Designing a minibinder against a hemerythrin domain-containing protein

The target is a hemerythrin domain-containing protein from Raineyella.

Target sequence, which may be one domain of the protein: MVERTIVPILEAEHQLIDEDIERFASGSISVEEFRRSMDLLRRHIYVEEAMMFPQLREAGLMMPIMVMEREHGEIWGLLDALDAEIADDSASTDVSKNLEALTTLLASHNAKEEPIVYPVTTTALSDFDAQVVKDFLASGTMPYGWTCAKAT

Starting minibinder sequence: ELERLERKERRLERRLESLPESAKDDYRFVKDPYLRAVAAAGNSGEAKAELERYFLTFVKFFAFGPPRNKRRLTRELREVRREIRRARRQ

Folding the sequences together gives this model.
Amino acid sequence: MVERTIVPILEAEHQLIDEDIERFASGSISVEEFRRSMDLLRRHIYVEEAMMFPQLREAGLMMPIMVMEREHGEIWGLLDALDAEIADDSASTDVSKNLEALTTLLASHNAKEEPIVYPVTTTALSDFDAQVVKDFLASGTMPYGWTCAKAT
Amino acid sequence: ELERLERKERRLERRLESLPESAKDDYRFVKDPYLRAVAAAGNSGEAKAELERYFLTFVKFFAFGPPRNKRRLTRELREVRREIRRARRQ
Repeated sequence: MVERTIVPILEAEHQLIDEDIERFASGSISVEEFRRSMDLLRRHIYVEEAMMFPQLREAGLMMPIMVMEREHGEIWGLLDALDAEIADDSASTDVSKNLEALTTLLASHNAKEEPIVYPVTTTALSDFDAQVVKDFLASGTMPYGWTCAKAT
Repeated sequence: ELERLERKERRLERRLESLPESAKDDYRFVKDPYLRAVAAAGNSGEAKAELERYFLTFVKFFAFGPPRNKRRLTRELREVRREIRRARRQ
């Protein structure tokens, strides 16, 4: 029997990502560890947009999903900027600004997503679809070259 | 345990600080596409009624959501702060 357990996994990813951004900002983890966490964030967005949002729109959340996708695009842009800045030693002054912007945006985004969007997944996804998401969260790899819907 | 609680406290503080007093910006972002979709539905009363249901659901959760969300997060933050105080006292 498939339990409706994807929400705790998704929220645990939010918590891990938040903590790693904080640790990177304080110098507590390496650039390599931070990149892995940001890759996790990109994969997290992929799971939502490719494997959850179609069913959520059909369940009546089309307009909240528009807002979530806009914010995903903003997050994606900050991730691209951070990737470029970290790779360029001479751009260290902008890393702190973009980390703060990312932290602020994720806090607002997640505070809306967790109580409003995630609860609907328990009814909007079939047991089969929920299991596919769960298996992907455990061991899946984001397709090469994929970008979120509102990335610019 | 104490370090875990302190991380949770900072996360809740960031969320409270980042939530708007209302979802007016989100509302404005969605309203124009909604009105355009209603116009595009033409003579279909059924399609317009469905769009209206979706829009009203969005308004309920986003326009009225932040105050409830802030109250909930404030209560959670108070509880975490109490746990931190207890952990420090032994």

Every structure and binding outcome here is a computed prediction, with no laboratory measurement behind it.

Mutant 1. The binder swap F55M is predicted to bind far worse than the starting design, which remains the incumbent. F55 sits in the binder's second helix and rests against target M63. The new methionine reaches the same residue, so the contacts at this position do not explain the drop. Elsewhere, binder S22 and D26 gain contacts with target K112, while binder S18 loses target A107 and binder F62 loses target V67. One possible reading is that a flat, rigid ring supports this hydrophobic patch better than a flexible chain does.

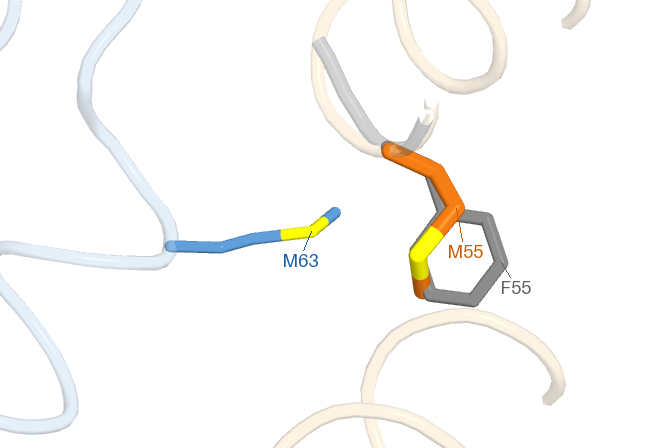
The binder swap F55M beside target M63, with the old side chain in gray, the new one in orange and the target in blue. These views use one predicted model apiece and draw its polar contacts as dashes; the text goes by what most predictions agree on, which may be fewer bonds.

Mutant 2. With P66L, predicted affinity increases, and this mutant becomes the incumbent. The proline, in the second helix, makes no lasting contact with the target, whereas leucine lies against target K112 and I116. Leucine is a natural partner both for isoleucine and for the hydrocarbon stem of lysine. It also restores a backbone NH, which proline lacks and helices generally prefer, so the gain may come from the backbone as well as the new contacts. Among several shifts elsewhere, binder S18 gains a hydrogen bond to the backbone of target S108, and binder S22 gains one to target K112.

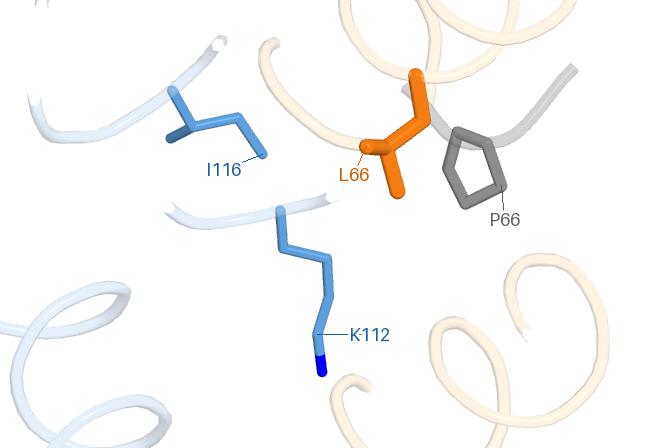
The binder swap P66L, shown with target K112 and I116.

Mutant 3. V30I and Y54W together are predicted to be neutral, and neither is carried forward. In the first helix, V30 touches target M63, and the longer isoleucine extends that contact to target M66 and V67. In the second helix, Y54 lies along target G60, M62 and M63, and tryptophan keeps the methionines but loses the glycine. Binder P33 also loses its contact with target M66. The swaps may offset each other, or both may matter little; a double mutant cannot distinguish these cases.

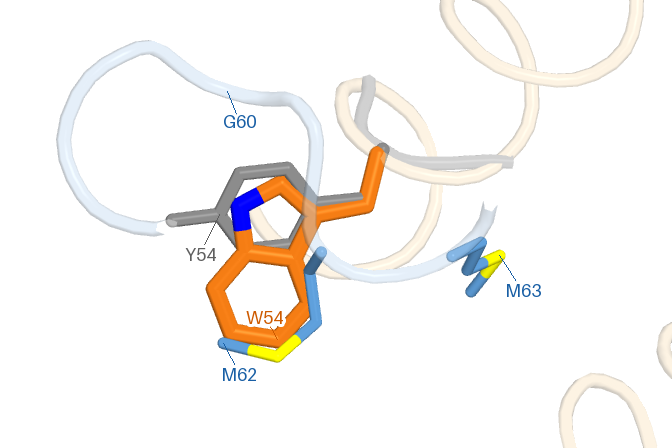
The binder swap Y54W, shown with target G60, M62 and M63.

Mutant 4. F62Y outperforms the incumbent in silico and replaces it, so the design now carries P66L and F62Y. In the second helix, F62 touches target K112 and I116, while tyrosine keeps only I116. The added hydroxyl has no evident hydrogen-bond partner on the target, and the local contacts do not account for the gain. Other residues do pick up interactions: binder R72 forms a salt bridge with target E114, binder S22 settles against target K112, and binder R11 reaches target E22. The swap may therefore act by subtly adjusting how the helices sit.

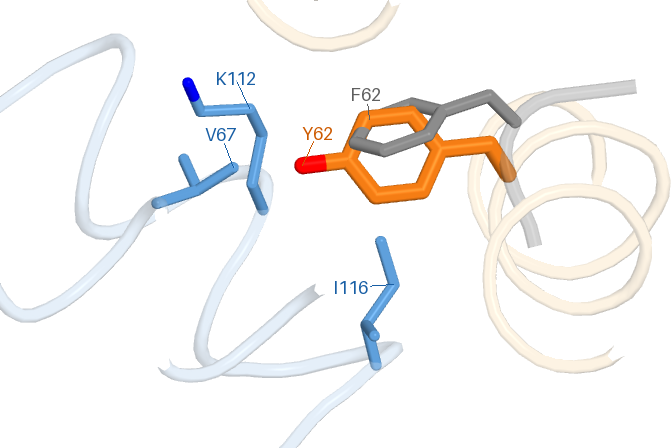
The binder swap F62Y, shown with target V67, K112 and I116.

Mutant 5. The pair R14M and F29Q, both in the first helix, is predicted to be strongly deleterious and is dropped. R14 forms a salt bridge with target E22 and touches target T103. Methionine keeps T103 and adds target A107, but has no charge to offer the glutamate. F29 spreads across target M66, V67 and R70, whereas glutamine retains only R70. The mutant thus gives up a charge pair and a patch of hydrophobic contact at once. Either loss could be costly, and neither swap can be blamed individually.

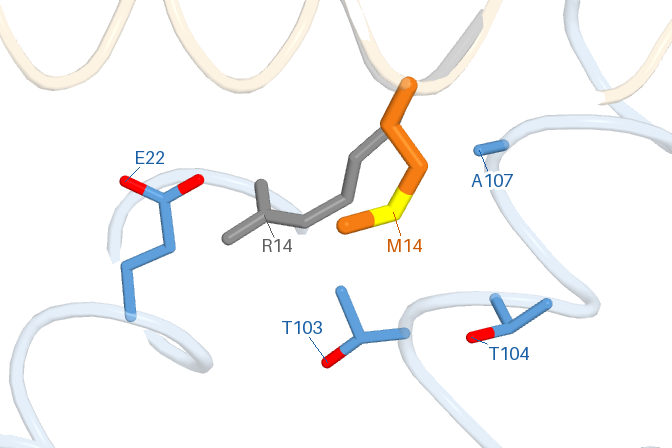
The binder swap R14M, shown with target E22, T103, T104 and A107.

Mutant 6. Y54Q leaves predicted affinity essentially unchanged, so the incumbent keeps its tyrosine. Glutamine covers the same target residues, G60, M62 and M63, and adds a hydrogen bond to the backbone of M62. Farther away, the salt bridge from binder R72 to target E114 disappears. A new hydrogen bond need not bring a net gain, since its partners must first give up their bonds to water. Together with mutant 3, this suggests that binder position 54 accepts varied side chains and does not require a ring.

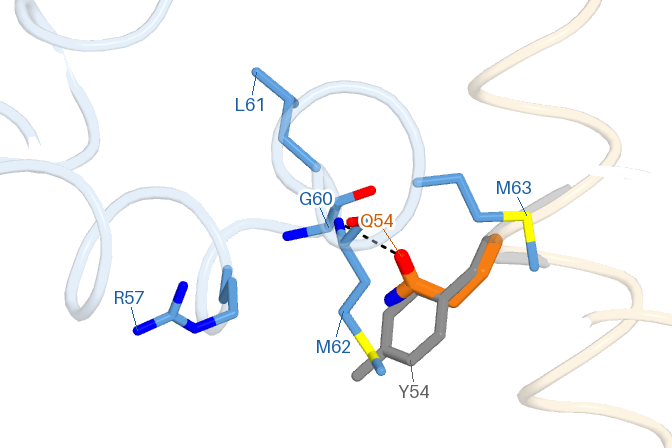
The binder swap Y54Q, shown with target R57, G60, L61, M62 and M63.

Mutant 7. R15H is markedly inferior by the score, and the incumbent stands. From the first helix, R15 makes salt bridges with target D18 and E114 while touching target A107 and A111. Histidine keeps the alanine contacts but makes neither salt bridge, as expected of a shorter and mostly uncharged side chain. Binder Y62 gains contact with target K112, and binder R7 loses target R23. A plausible inference is that the compact ring gives up arginine's charge pairing without supplying a better fit in return.

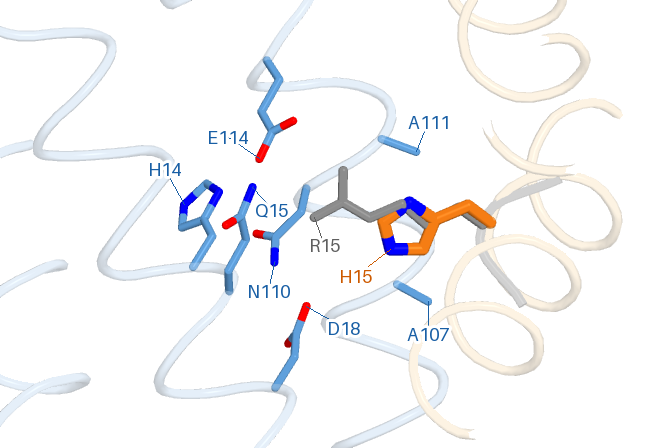
The binder swap R15H, shown with target H14, Q15, D18, A107, N110, A111 and E114.

Mutant 8. Predicted affinity decreases with T57Y, and the swap is discarded. T57, in the second helix, only grazes target G60 and L61. Tyrosine makes a firmer contact with L61, and a ring against a leucine is ordinarily a favorable pairing, so the contacts do not explain the decline. The large ring may be awkward to accommodate at this edge of the interface. Touching more of the target does not by itself improve a design.

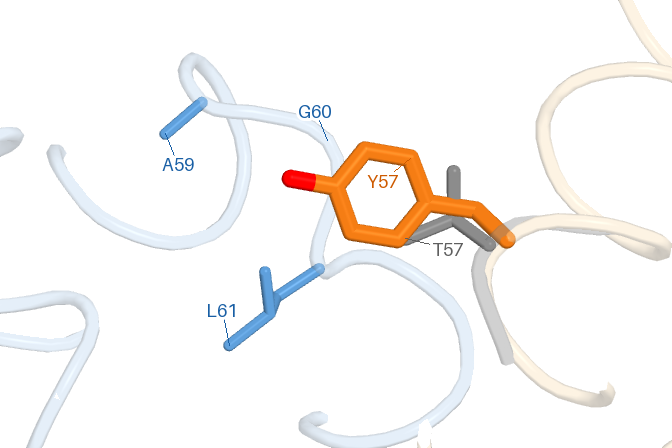
The binder swap T57Y, shown with target A59, G60 and L61.

Mutant 9. S22R underperforms the incumbent by a wide margin in silico and is not kept. The small serine in the first helix sits against target K112 and hydrogen-bonds to it. Arginine instead touches target E71 and S108 and forms salt bridges with target E71 and E74. Those look attractive, but the hydrogen bond is gone and a positive charge now lies close to the positive K112. Repulsion, added bulk and the lost bond probably outweigh the new pairs. When placing a charge, check all of its neighbors.

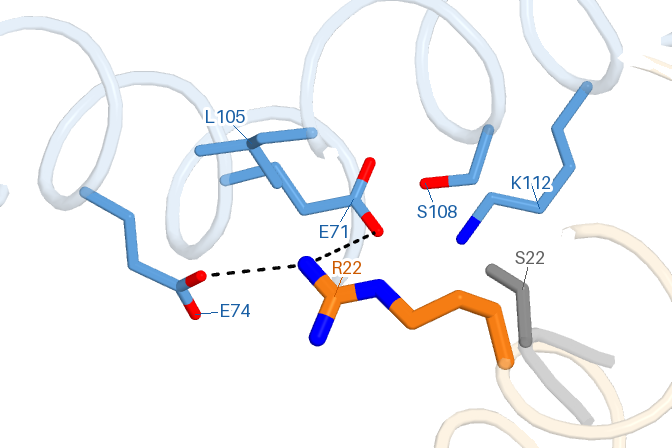
The binder swap S22R, shown with target E71, E74, L105, S108 and K112.

Mutant 10. L66F is predicted to bind much worse, so leucine stays. Leucine touches both target K112 and I116, while phenylalanine holds only K112. Changes also appear far from the swap, as binder R7 loses contact with target E19 and R23 and binder Y54 loses target M63. Binder R15 and S22 gain interactions with target N110 and S108, respectively. The pattern suggests that the larger, flatter side chain fits poorly here and disturbs the seating of the binder.

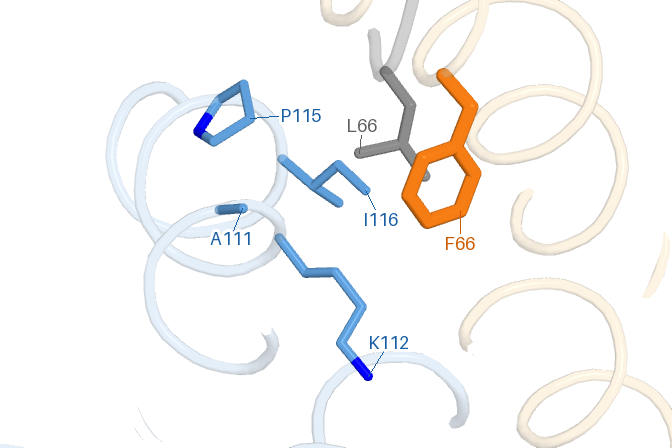
The binder swap L66F, shown with target A111, K112, P115 and I116.

Mutant 11. Combining R15Y with N69V is predicted to be deleterious, and the incumbent is retained. Tyrosine keeps target A107 and A111, adds contacts with target N110 and E114, and hydrogen-bonds to E114, but arginine's salt bridges are lost. In the second helix, N69 touches target P115 and hydrogen-bonds to the backbone of target A111. Valine keeps the proline contact but has no polar group to make that bond. The decline could stem from another ring at position 15, from the missing backbone bond, or from both.

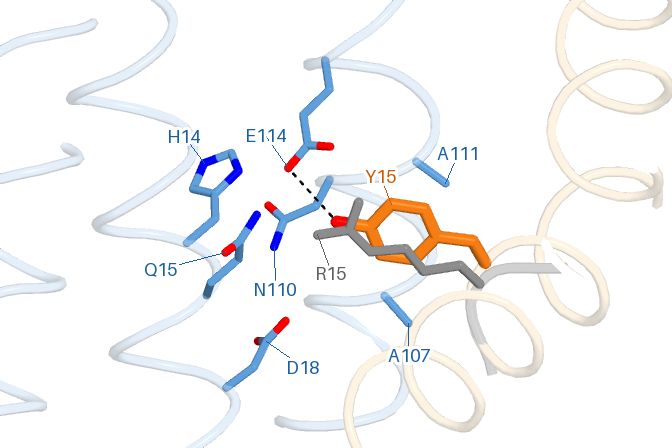
The binder swap R15Y, shown with target H14, Q15, D18, A107, N110, A111 and E114.

Mutant 12. With F58R, predicted affinity falls sharply, and the incumbent is unchanged. F58, in the second helix, rests on target M63 and P64. The mutant cannot be placed reliably on the target, so there are no trustworthy arginine contacts to compare. The likely difficulty is that a charged group replaces a ring on a nonpolar surface, where it would have to shed water with little in return.

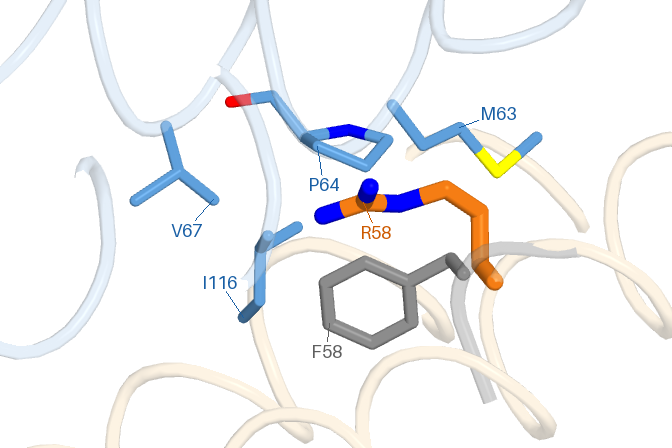
The binder swap F58R, with the mutant overlaid on the earlier design's pose and target M63, P64, V67 and I116 drawn.

Mutant 13. R15M together with N69Q is superior by the score, and both swaps join P66L and F62Y in the new incumbent. Methionine gives up the salt bridges to target D18 and E114 but lies against target A107, N110 and A111. Glutamine preserves both interactions of asparagine, the hydrogen bond to the backbone of target A111 and the contact with target P115. Meanwhile, binder R11 trades its salt bridge with target E19 for one with D18, and binder R72 gains one with target E11. Neither swap is tested alone, so the credit belongs to the pair. Still, position 15 evidently can do without a charge in this setting. Set beside histidine and tyrosine, methionine suggests that a long, flexible chain suits the site better than a ring.

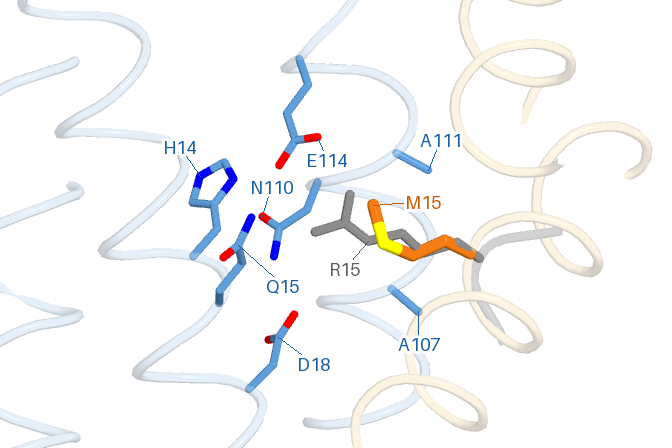
The binder swap R15M, shown with target H14, Q15, D18, A107, N110, A111 and E114.

Mutant 14. F55Y is predicted to bind about as well as the incumbent, which keeps its phenylalanine. Both rings rest against target M63, and the hydroxyl adds no new target contact. Compare mutant 1, where methionine reaches the same residue yet fares much worse in the prediction. Although the backgrounds differ, the two results suggest that the aromatic ring is what matters at binder position 55.

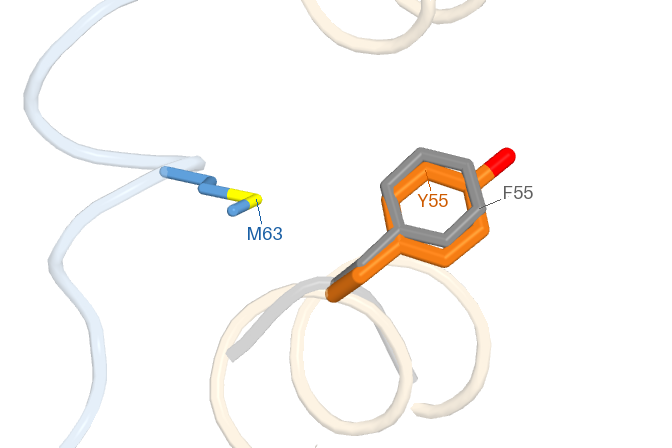
The binder swap F55Y, shown with target M63.

Mutant 15. L66F, now made in the background carrying M15 and Q69, underperforms in silico and is again discarded. The penalty is smaller than in mutant 10, and this time phenylalanine touches both target K112 and I116, just as leucine does. Loss of the I116 contact therefore cannot be the general explanation. In both mutants, distant binder R7 loses contact with target E19, and here their salt bridge goes too. This is consistent with the ring nudging the binder out of its preferred position.

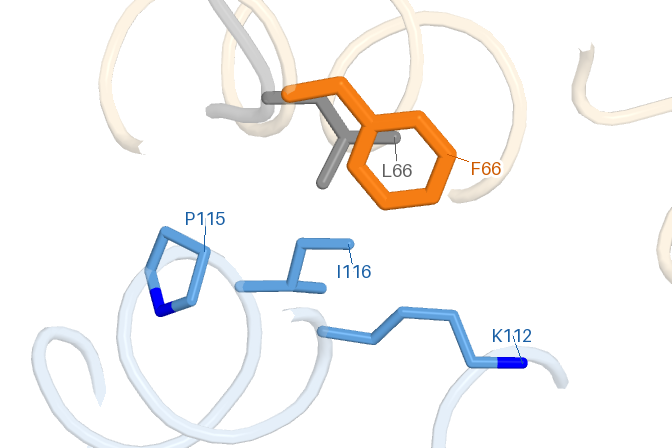
The binder swap L66F, shown with target K112, P115 and I116.

Mutant 16. F29W with T57I makes no appreciable difference to predicted affinity, and neither is adopted. Tryptophan covers the same target residues as phenylalanine: M66, V67 and R70. At position 57, threonine only brushes target G60, and isoleucine sits more firmly against it. Unlike the tyrosine of mutant 8, this more compact side chain comes with no visible penalty, although the pair alone cannot exclude opposing effects.

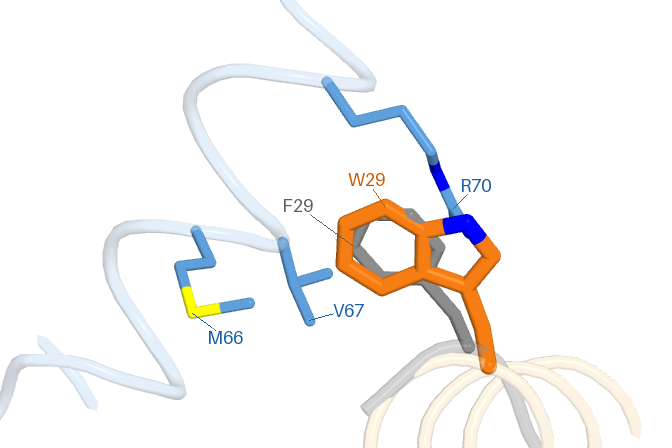
The binder swap F29W, made alongside T57I, shown with target M66, V67 and R70.

Mutant 17. On its own, F29W is predicted to be neutral, and the incumbent holds. The larger ring again lies across target M66, V67 and R70 without reaching a new partner, which suggests that phenylalanine already covers the useful surface. Because this mutant isolates F29W, it also implies that T57I contributes little in mutant 16.

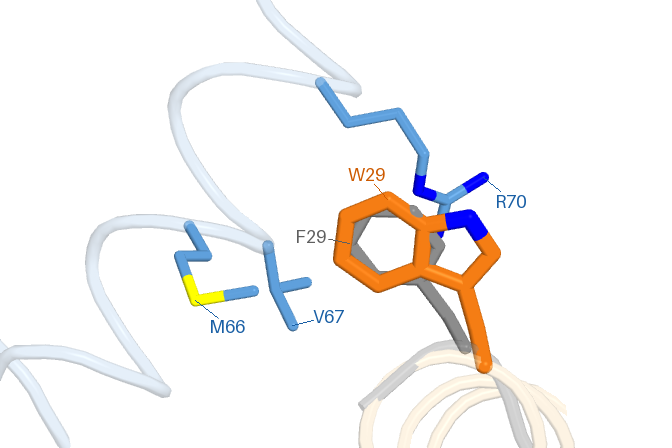
The single binder swap F29W, shown with target M66, V67 and R70.

The best design overall is mutant 13, which carries R15M, F62Y, P66L and N69Q. It is predicted to bind far better than the starting design, and its interface is modelled with confidence.

Final sequence: ELERLERKERRLERMLESLPESAKDDYRFVKDPYLRAVAAAGNSGEAKAELERYFLTFVKFYAFGLPRQKRRLTRELREVRREIRRARRQ

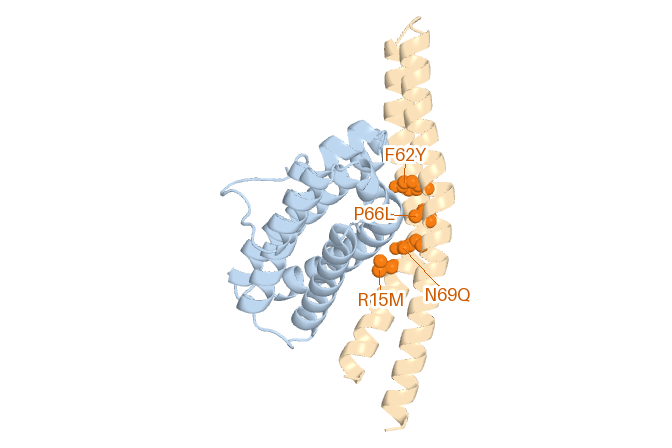
The whole final complex, with the target in pale blue, the binder in pale orange and the side chains that differ from the start as orange spheres.

For this target, the predictions favor hydrophobic cover over target M63, P64, M66 and V67. Binder positions 55 and 58 appear to carry much of it, with an aromatic ring preferred over methionine at 55 and over arginine at 58. Phenylalanine and tryptophan serve equally at binder position 29, while position 54 is tolerant. Near target K112 and I116, the preferred binder residues are leucine at 66, tyrosine at 62 and a small hydrogen-bonding serine at 22.

Around target A107, A111 and P115, the favored combination is flexible methionine at binder position 15 with glutamine at 69, whose amide maintains the bond to the target backbone. Binder arginines 7, 10, 11, 14 and 72 pair with the target's acidic E11, D18, E19, E22 and E114, though their individual contributions are untested. The predictions argue against rings at binder positions 15, 57 and 66, against arginine at 22 beside target K112, and against giving up the binder's R14 salt bridge and F29 ring together.